# Antibody Fv variants against a Microviridae nonstructural protein

The starting design is an antibody Fv that sits across two neighboring patches of a nonstructural protein from an unclassified Microviridae virus. Its heavy chain (HC) holds a short target loop, while its light chain (LC) reaches from that loop onto a partly helical surface. All structures and binding outcomes here come from computation, not experiment.

Target sequence: MALLVFSVHDTKVGAYANPFFVRTRGEAVRSFSDACQDDSLPFKRHPGDYVLYLVGSWDETSGRIVGRETGPERVLGADEL

Starting design: VH: EVQLVQSGAEVKKPGASVKVSCKASGYTFTDYFIHWVRQAPGQGLEWIGGINLKDDTTFYRRKFQGRVTMTADTSTSTVYMELSSLRSEDTAVYYCARTGEYSGNVLAYWGQGTLVTVSS VL: DVQVTQSPSSLSASVGDRVTITCRSSQSDKYPLLKIYVSWYLHKPGKAPQLLIYEASNRASGVPDRFSGSGSGTDFTLTISSLQPEDFATYYCQQSLLFELTFGQGTKVEIK

This is the structural model for those sequences.
Amino acid sequence: MALLVFSVHDTKVGAYANPFFVRTRGEAVRSFSDACQDDSLPFKRHPGDYVLYLVGSWDETSGRIVGRETGPERVLGADEL
Amino acid sequence: EVQLVQSGAEVKKPGASVKVSCKASGYTFTDYFIHWVRQAPGQGLEWIGGINLKDDTTFYRRKFQGRVTMTADTSTSTVYMELSSLRSEDTAVYYCARTGEYSGNVLAYWGQGTLVTVSS
Amino acid sequence: DVQVTQSPSSLSASVGDRVTITCRSSQSDKYPLLKIYVSWYLHKPGKAPQLLIYEASNRASGVPDRFSGSGSGTDFTLTISSLQPEDFATYYCQQSLLFELTFGQGTKVEIK
Repeated sequence: MALLVFSVHDTKVGAYANPFFVRTRGEAVRSFSDACQDDSLPFKRHPGDYVLYLVGSWDETSGRIVGRETGPERVLGADEL
Repeated sequence: EVQLVQSGAEVKKPGASVKVSCKASGYTFTDYFIHWVRQAPGQGLEWIGGINLKDDTTFYRRKFQGRVTMTADTSTSTVYMELSSLRSEDTAVYYCARTGEYSGNVLAYWGQGTLVTVSS
Repeated sequence: DVQVTQSPSSLSASVGDRVTITCRSSQSDKYPLLKIYVSWYLHKPGKAPQLLIYEASNRASGVPDRFSGSGSGTDFTLTISSLQPEDFATYYCQQSLLFELTFGQGTKVEIK
């Protein structure tokens, strides 16, 4: 069974934040969307700065983290919510 | 050996600006962030901001937004922090710090510090 | 804004004592994408800060085994198993929210 590996790109820093692991893309999108609705977090104040990316997968059987051959895949910007 | 060597102590009057340099050596300059942290007398460490040297993007603590500018000179492997509209509360030791191998938010190597004194 | 609170603010101890310092974040841990990580630093007057622990429990290169870190969620601990003369210093925890860093107020460890 594999986990998907996601990260939020912070465009004002030019870097990807610490990755997180979930079973499905839908889980990642829901988690990101919930965080973007929280007034205490920077996503809602500066939604143009933050974009959710799929960066790879985690294979539980082999213990390997595998990046995407084509690089990170853009999923959803905070400004689209 | 990673080294960060900062410019010497400065004495400034209120309303002036100060520009502190941080010369890096012993590694590939553009592979890591440089952050700036200060410590006022009797106070703890306070983060000011940082610069991603891959593309020169800067990110500042909101408190300093509008007063701080961070720049870099890749040809000399030097980062600069300029703080304007100085007040007595800005008296502090200012440190530059390089990030570690695995995180842009862990400060693994530190400069020796630069004392900036703001007095009338 | 995220606040990071250390406890105690200061303590007195003898060489050989076990010392425990705690660090608590005000950041909610309910969002999986925003897992809280803490680093620990040692700072002596007139010296640059020195990284001891990163990502809650990993010892930085060259840091003696007597230093260990633990914790998860919002609560983190630095432990010095047997205090040495060179360990009398001020200790800071630090977390990040994305790339914005926040330091605790510091814990001064003094000779008893």

Numbering is sequential along each chain. Antibody residues carry HC or LC, and residues without a prefix belong to the target.

HC F33 and HC F59 rest against V13, while HC N52 and HC T57 hydrogen-bond to the backbone there. In CDR-L1, LC Y31, LC L33 and LC L34 cover the surface around A35, L41 and F43. In CDR-L3, LC L97 and LC L98 meet P42, F43 and Y50, LC F99 lies along the D10 to A17 stretch, and LC E100 forms a salt bridge with K12. Each variant is built on and compared with the current lead, initially this design.

Variant 1. LC Y31R + LC Y37A, both in CDR-L1, is expected to reduce affinity. In the lead, LC Y31 lies against D34, A35, D38 and L41 and hydrogen-bonds to D38, whereas LC Y37 only grazes N18. The variant cannot be placed reliably on the target. LC Y31 has more to lose, but the two effects are not separated.

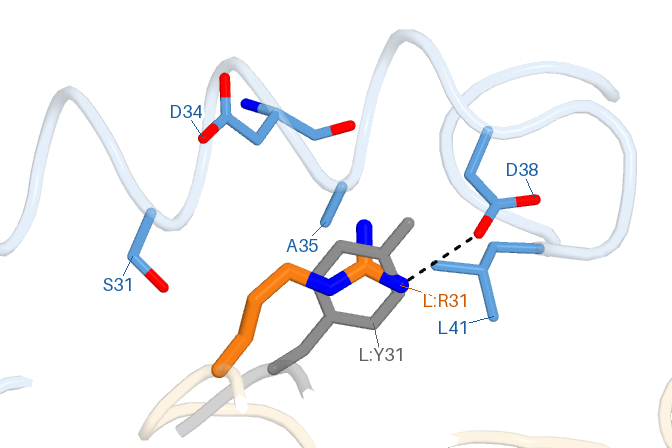
LC Y31R beside D34, A35, D38 and L41, with the old side chain in gray, the new one in orange and target residues in blue. The close-ups each come from a single predicted structure, whose polar contacts are dashed; the text follows the consensus of the predictions, so the two can differ.

Variant 2. With LC F99R in CDR-L3, predicted binding is far weaker. The phenylalanine ring contacts D10, V13, A15, Y16 and A17, and no dependable pose emerges for arginine. A flexible, charged side chain is probably a poor replacement on this largely nonpolar surface, even with an aspartate at hand.

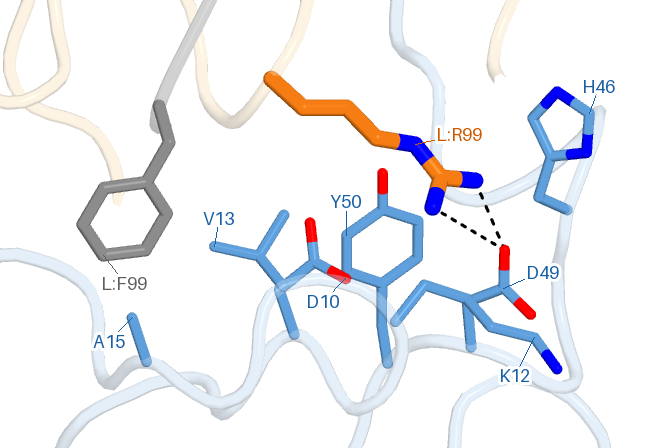
LC F99R with target residues including D10, V13, A15 and D49.

Variant 3. LC L33F, in CDR-L1, is predicted to be harmless but brings no gain, so it is not kept. Leucine sits against F20, S31, F32, A35 and F43, and phenylalanine keeps these partners while also reaching V8. Elsewhere, HC R62 gains a hydrogen bond to H46 and LC D1 a salt bridge to R45, while HC T57 trades its hydrogen bond to V13 for packing. This hydrophobic patch seems to accommodate either side chain.

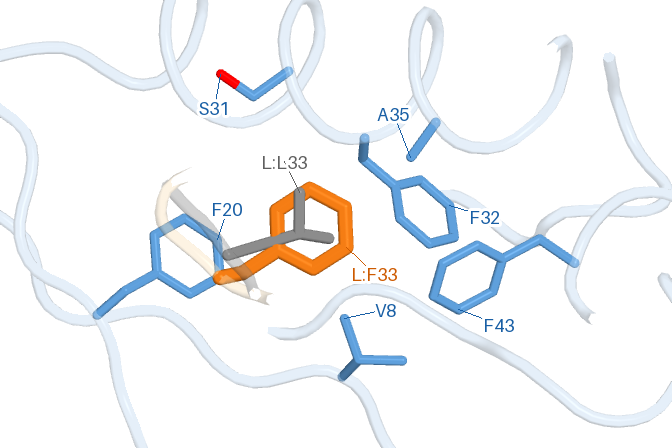
LC L33F among V8, F20, S31, F32, A35 and F43.

Variant 4. LC Y31M is strongly disfavored by the calculation, which finds no trustworthy bound arrangement. Methionine has neither the flat ring that covers A35 and L41 nor a hydroxyl to offer D38, so hydrophobic character alone appears insufficient here.

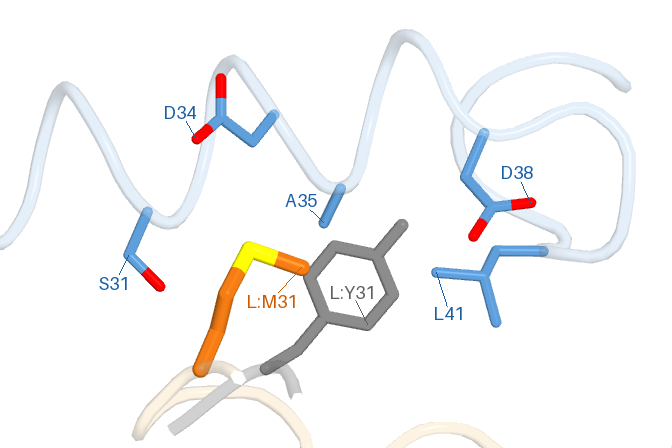
LC Y31M with S31, D34, A35, D38 and L41.

Variant 5. For HC T58S + LC Y37F, in CDR-H2 and CDR-L1, the predicted effect is positive, and this variant becomes the current lead. The substitutions remove a methyl group and a hydroxyl, respectively. Both before and after, HC position 58 only brushes K12 and LC position 37 only brushes N18, so the local contacts do not explain the gain. It may be indirect, since R45 acquires packing from HC R62 and a salt bridge with LC D1.

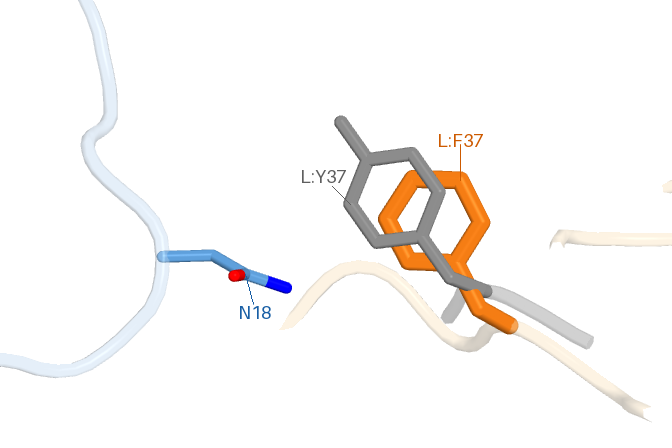
LC Y37F next to N18.

Variant 6. LC F37Y restores the tyrosine and leaves predicted binding about the same. Either ring makes only glancing contact with N18, so the hydroxyl seems unimportant. Because HC S58 is still present, this points to HC T58S as the likelier source of the preceding gain. The lead keeps LC F37.

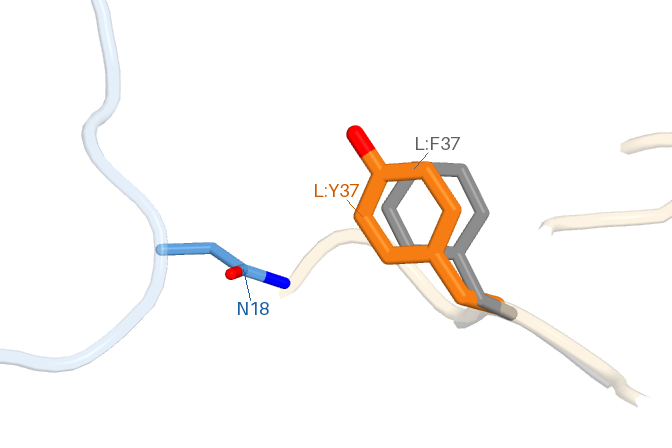
LC F37Y next to N18.

Variant 7. LC F99L is predicted to be very harmful. The ring's contacts with D10, V13 and A15 through A17 give way to a complex that cannot be modelled with confidence. Leucine is nonpolar too, which suggests that this site depends on the size and flat shape of phenylalanine as well as its hydrophobicity.

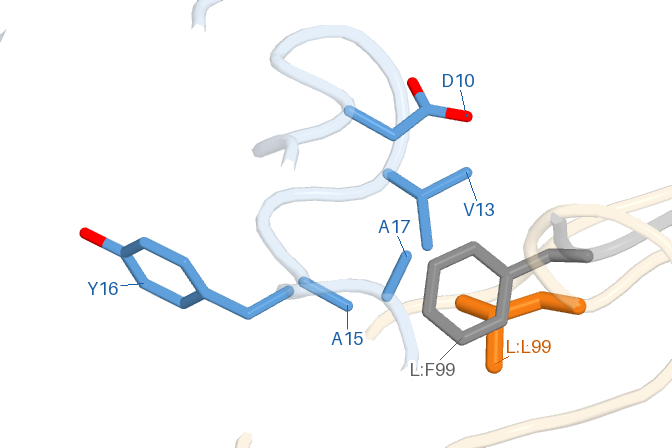
LC F99L with D10, V13, A15, Y16 and A17.

Variant 8. LC L34W + LC L97G is expected to reduce affinity sharply. In the lead, LC L34 touches L41 and F43, and LC L97 touches L41 and P42. The variant has no reliable pose. Tryptophan may crowd this patch, while glycine removes a side chain and may loosen CDR-L3, so either substitution or both could be responsible.

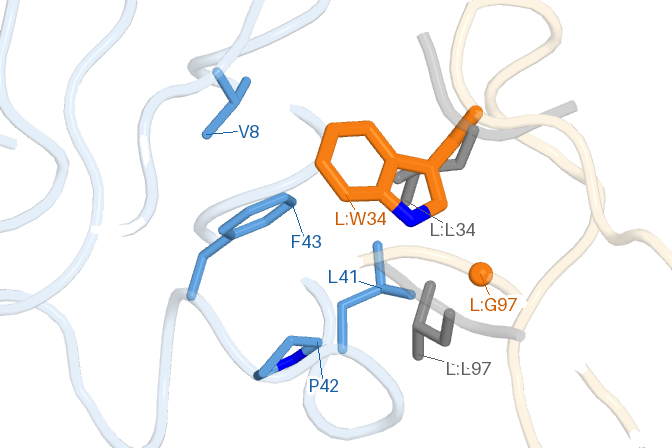
LC L34W + LC L97G with V8, L41, P42 and F43.

Variant 9. LC F99R, now made on the lead carrying HC S58 and LC F37, again has a strongly negative predicted effect. The ring that lay against V13 and A15 is gone, and the binding geometry is once more uncertain. The lead's other substitutions apparently cannot compensate.

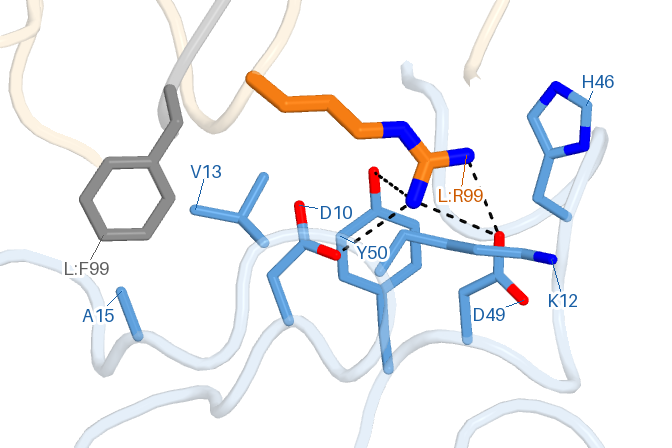
LC F99R near D10, K12, V13, A15 and Y50.

Variant 10. HC F59L, in CDR-H2, gives weaker predicted binding. Both side chains contact V13, so no lost partner accounts for the result. The smaller leucine plausibly covers the valine less fully than the ring does.

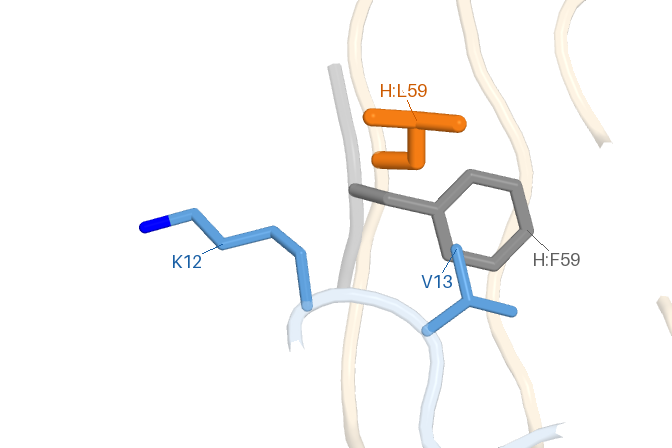
HC F59L beside K12 and V13.

Variant 11. LC Y31I is disfavored by the calculation. Isoleucine keeps A35 and picks up S31 on the same helix, but loses D34, D38 and L41, along with the hydrogen bond to D38. Together with the earlier variants at this position, this suggests that tyrosine's combination of a broad ring and a polar tip is what suits the site.

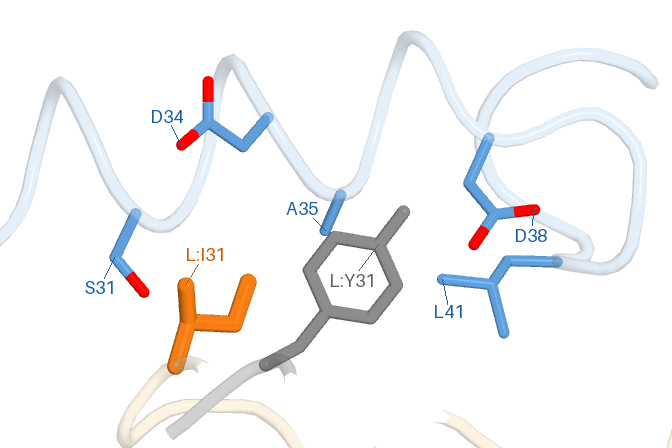
LC Y31I with S31, D34, A35, D38 and L41.

Variant 12. HC G104L, in CDR-H3, is predicted to be helpful and joins the current lead. Glycine has no consistent contact with the target, while leucine just reaches A15. The salt bridge between LC D1 and R45 disappears, so it seems dispensable. Such a light new contact hardly explains the gain, though extra nonpolar cover or a less flexible loop may contribute.

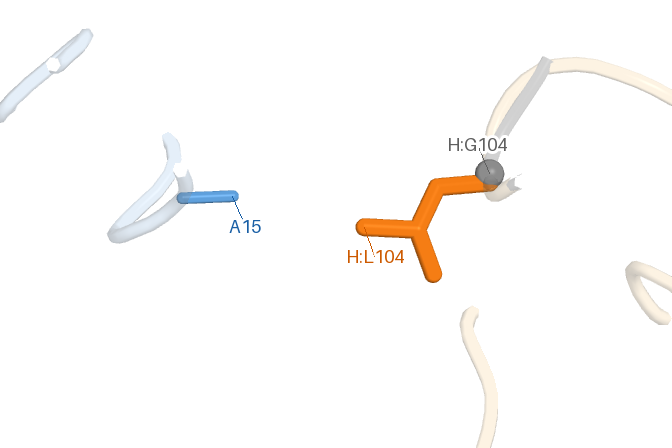
HC G104L next to A15.

Variant 13. With LC L34I + LC L98T, predicted binding is much weaker. Both positions still touch F43, but LC I34 loses L41 and LC T98 loses Y50, and a contact gained between LC L33 and A35 does not make up the difference. Both new side chains branch close to the backbone, and threonine is also shorter and more polar, so they probably span this hydrophobic surface less well. Their individual shares are unknown.

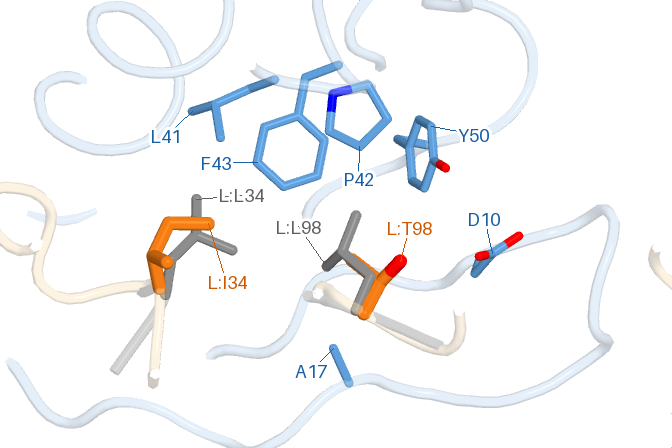
LC L34I + LC L98T with L41, P42, F43 and Y50 among the target residues.

Variant 14. HC S58F is neutral in the calculation and is not carried forward. Phenylalanine, like serine, only skims K12, and LC L98 gains a contact with P42. Tolerance of such different sizes suggests that this side chain points mostly away from the target.

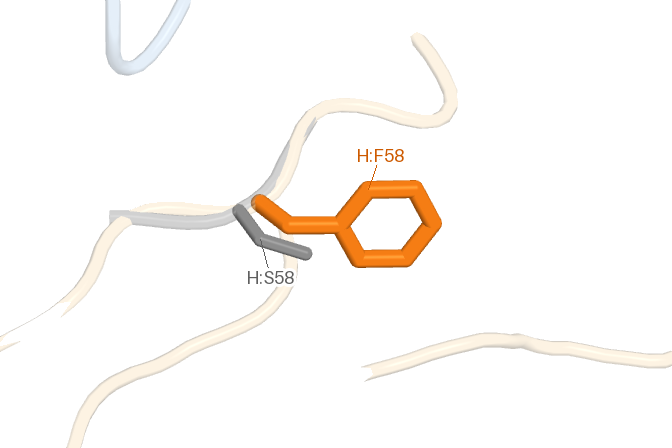
HC S58F, with no target residue close enough to be drawn.

Variant 15. LC F99R, this time alongside HC L104, is expected to reduce affinity greatly. Here a pose is available: arginine forms salt bridges with D10 and D49, hydrogen-bonds to Y50 and touches K12, but abandons V13, A15, Y16 and A17. HC N52 also loses its bond to the G14 backbone, and LC L97 loses P42. New contacts appear between LC K35 and N18, LC L98 and P42, and LC E100 and R45. Even attractive charge pairs, it seems, do not repay the loss of a well-seated ring.

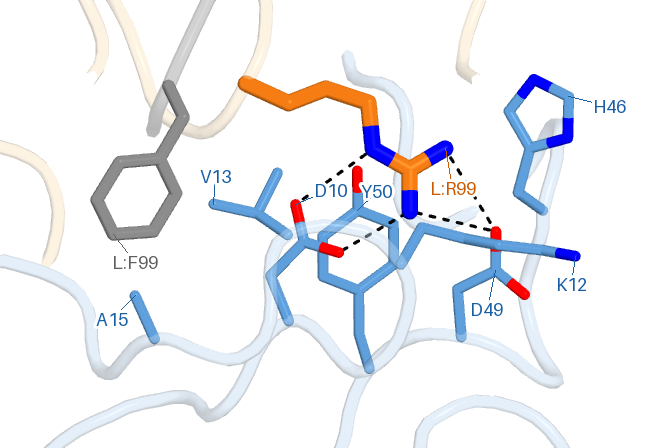
LC F99R with D10, K12, V13, A15, H46, D49 and Y50.

Variant 16. HC T57K, in CDR-H2, is expected to enhance affinity and enters the current lead. In the preceding lead, threonine makes only marginal contact with K12 and V13. Lysine lies against V13 and hydrogen-bonds to the backbone of T11. Its length probably allows both, with the hydrocarbon stem covering the valine and the amino group reaching a loop carbonyl.

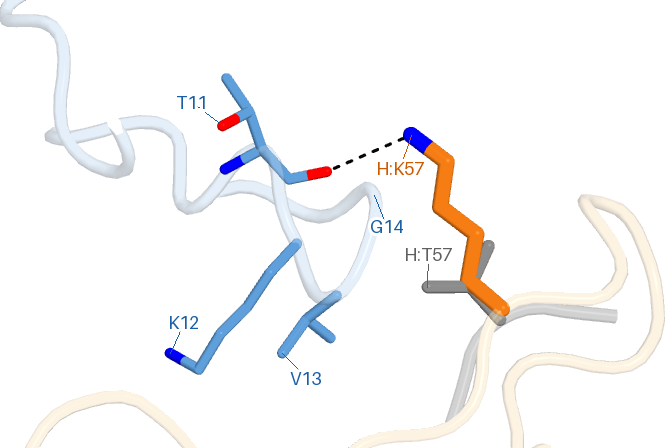
HC T57K beside T11, K12, V13 and G14.

Variant 17. For HC N52P, also in CDR-H2, the predicted effect is negative. Asparagine hydrogen-bonds to the backbone of V13 and G14, whereas proline merely rests on V13, and HC K57 shifts its packing from V13 to K12. Proline cannot donate a hydrogen bond and may also reshape the CDR, and either could account for the loss.

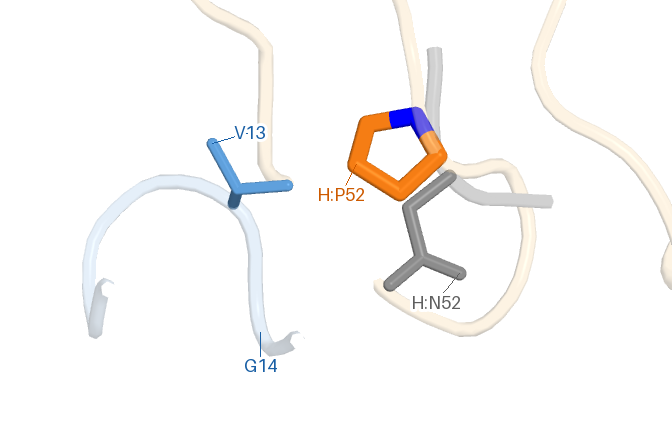
HC N52P beside V13 and G14.

Variant 18. LC Y31I + LC F99V is heavily disfavored by the calculation, and no credible pose is found. The pair removes both the tyrosine bonded to D38 and the ring lying along V13 to A17. LC Y31I was already unfavorable alone, and valine, smaller still than the leucine tried at LC position 99, probably adds to the damage.

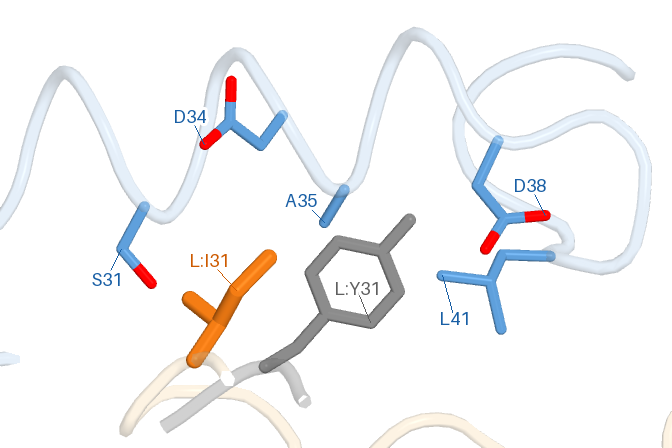
LC Y31I near S31, D34, A35, D38 and L41.

The best design overall is variant 16, which carries HC T57K + HC T58S + HC G104L + LC Y37F. Its predicted binding is far stronger than that of the starting design, and its interface is modelled with moderate confidence.

Final design: VH: EVQLVQSGAEVKKPGASVKVSCKASGYTFTDYFIHWVRQAPGQGLEWIGGINLKDDKSFYRRKFQGRVTMTADTSTSTVYMELSSLRSEDTAVYYCARTGEYSLNVLAYWGQGTLVTVSS VL: DVQVTQSPSSLSASVGDRVTITCRSSQSDKYPLLKIFVSWYLHKPGKAPQLLIYEASNRASGVPDRFSGSGSGTDFTLTISSLQPEDFATYYCQQSLLFELTFGQGTKVEIK

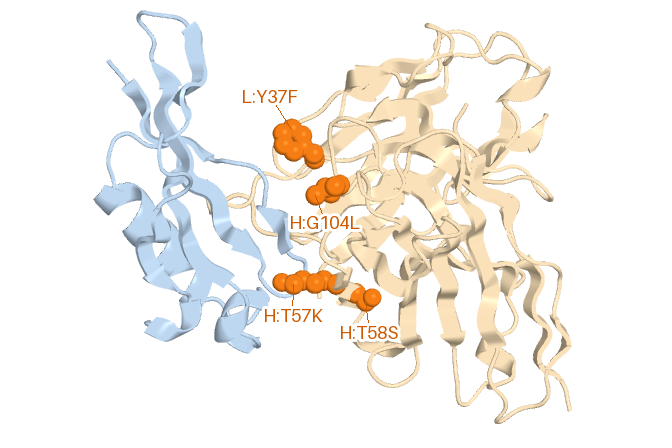
The whole final complex, with the target in pale blue, the antibody in pale orange and side chains that differ from the start as orange spheres.

Against this target, the predictions favor an interface built on aromatic LC side chains: phenylalanine at LC 99 for the surface from D10 to A17, and tyrosine at LC 31 to cover A35 and L41 while bonding to D38. Around L41, P42 and F43 they favor keeping leucine at LC 34, LC 97 and LC 98, although these were changed only in pairs. LC 33 accepts either leucine or phenylalanine.

At the target loop around V13, they favor aromatic cover from HC F59, with the untested HC F33 alongside, and backbone hydrogen bonds from asparagine at HC 52 and lysine at HC 57. At the rim, leucine is preferred to glycine at HC 104, while HC 58 takes serine or phenylalanine and LC 37 takes phenylalanine or tyrosine. The changes to avoid are swapping the central rings for aliphatic side chains, giving up the hydrogen bonds of HC N52, and trading the packing of LC F99 for salt bridges.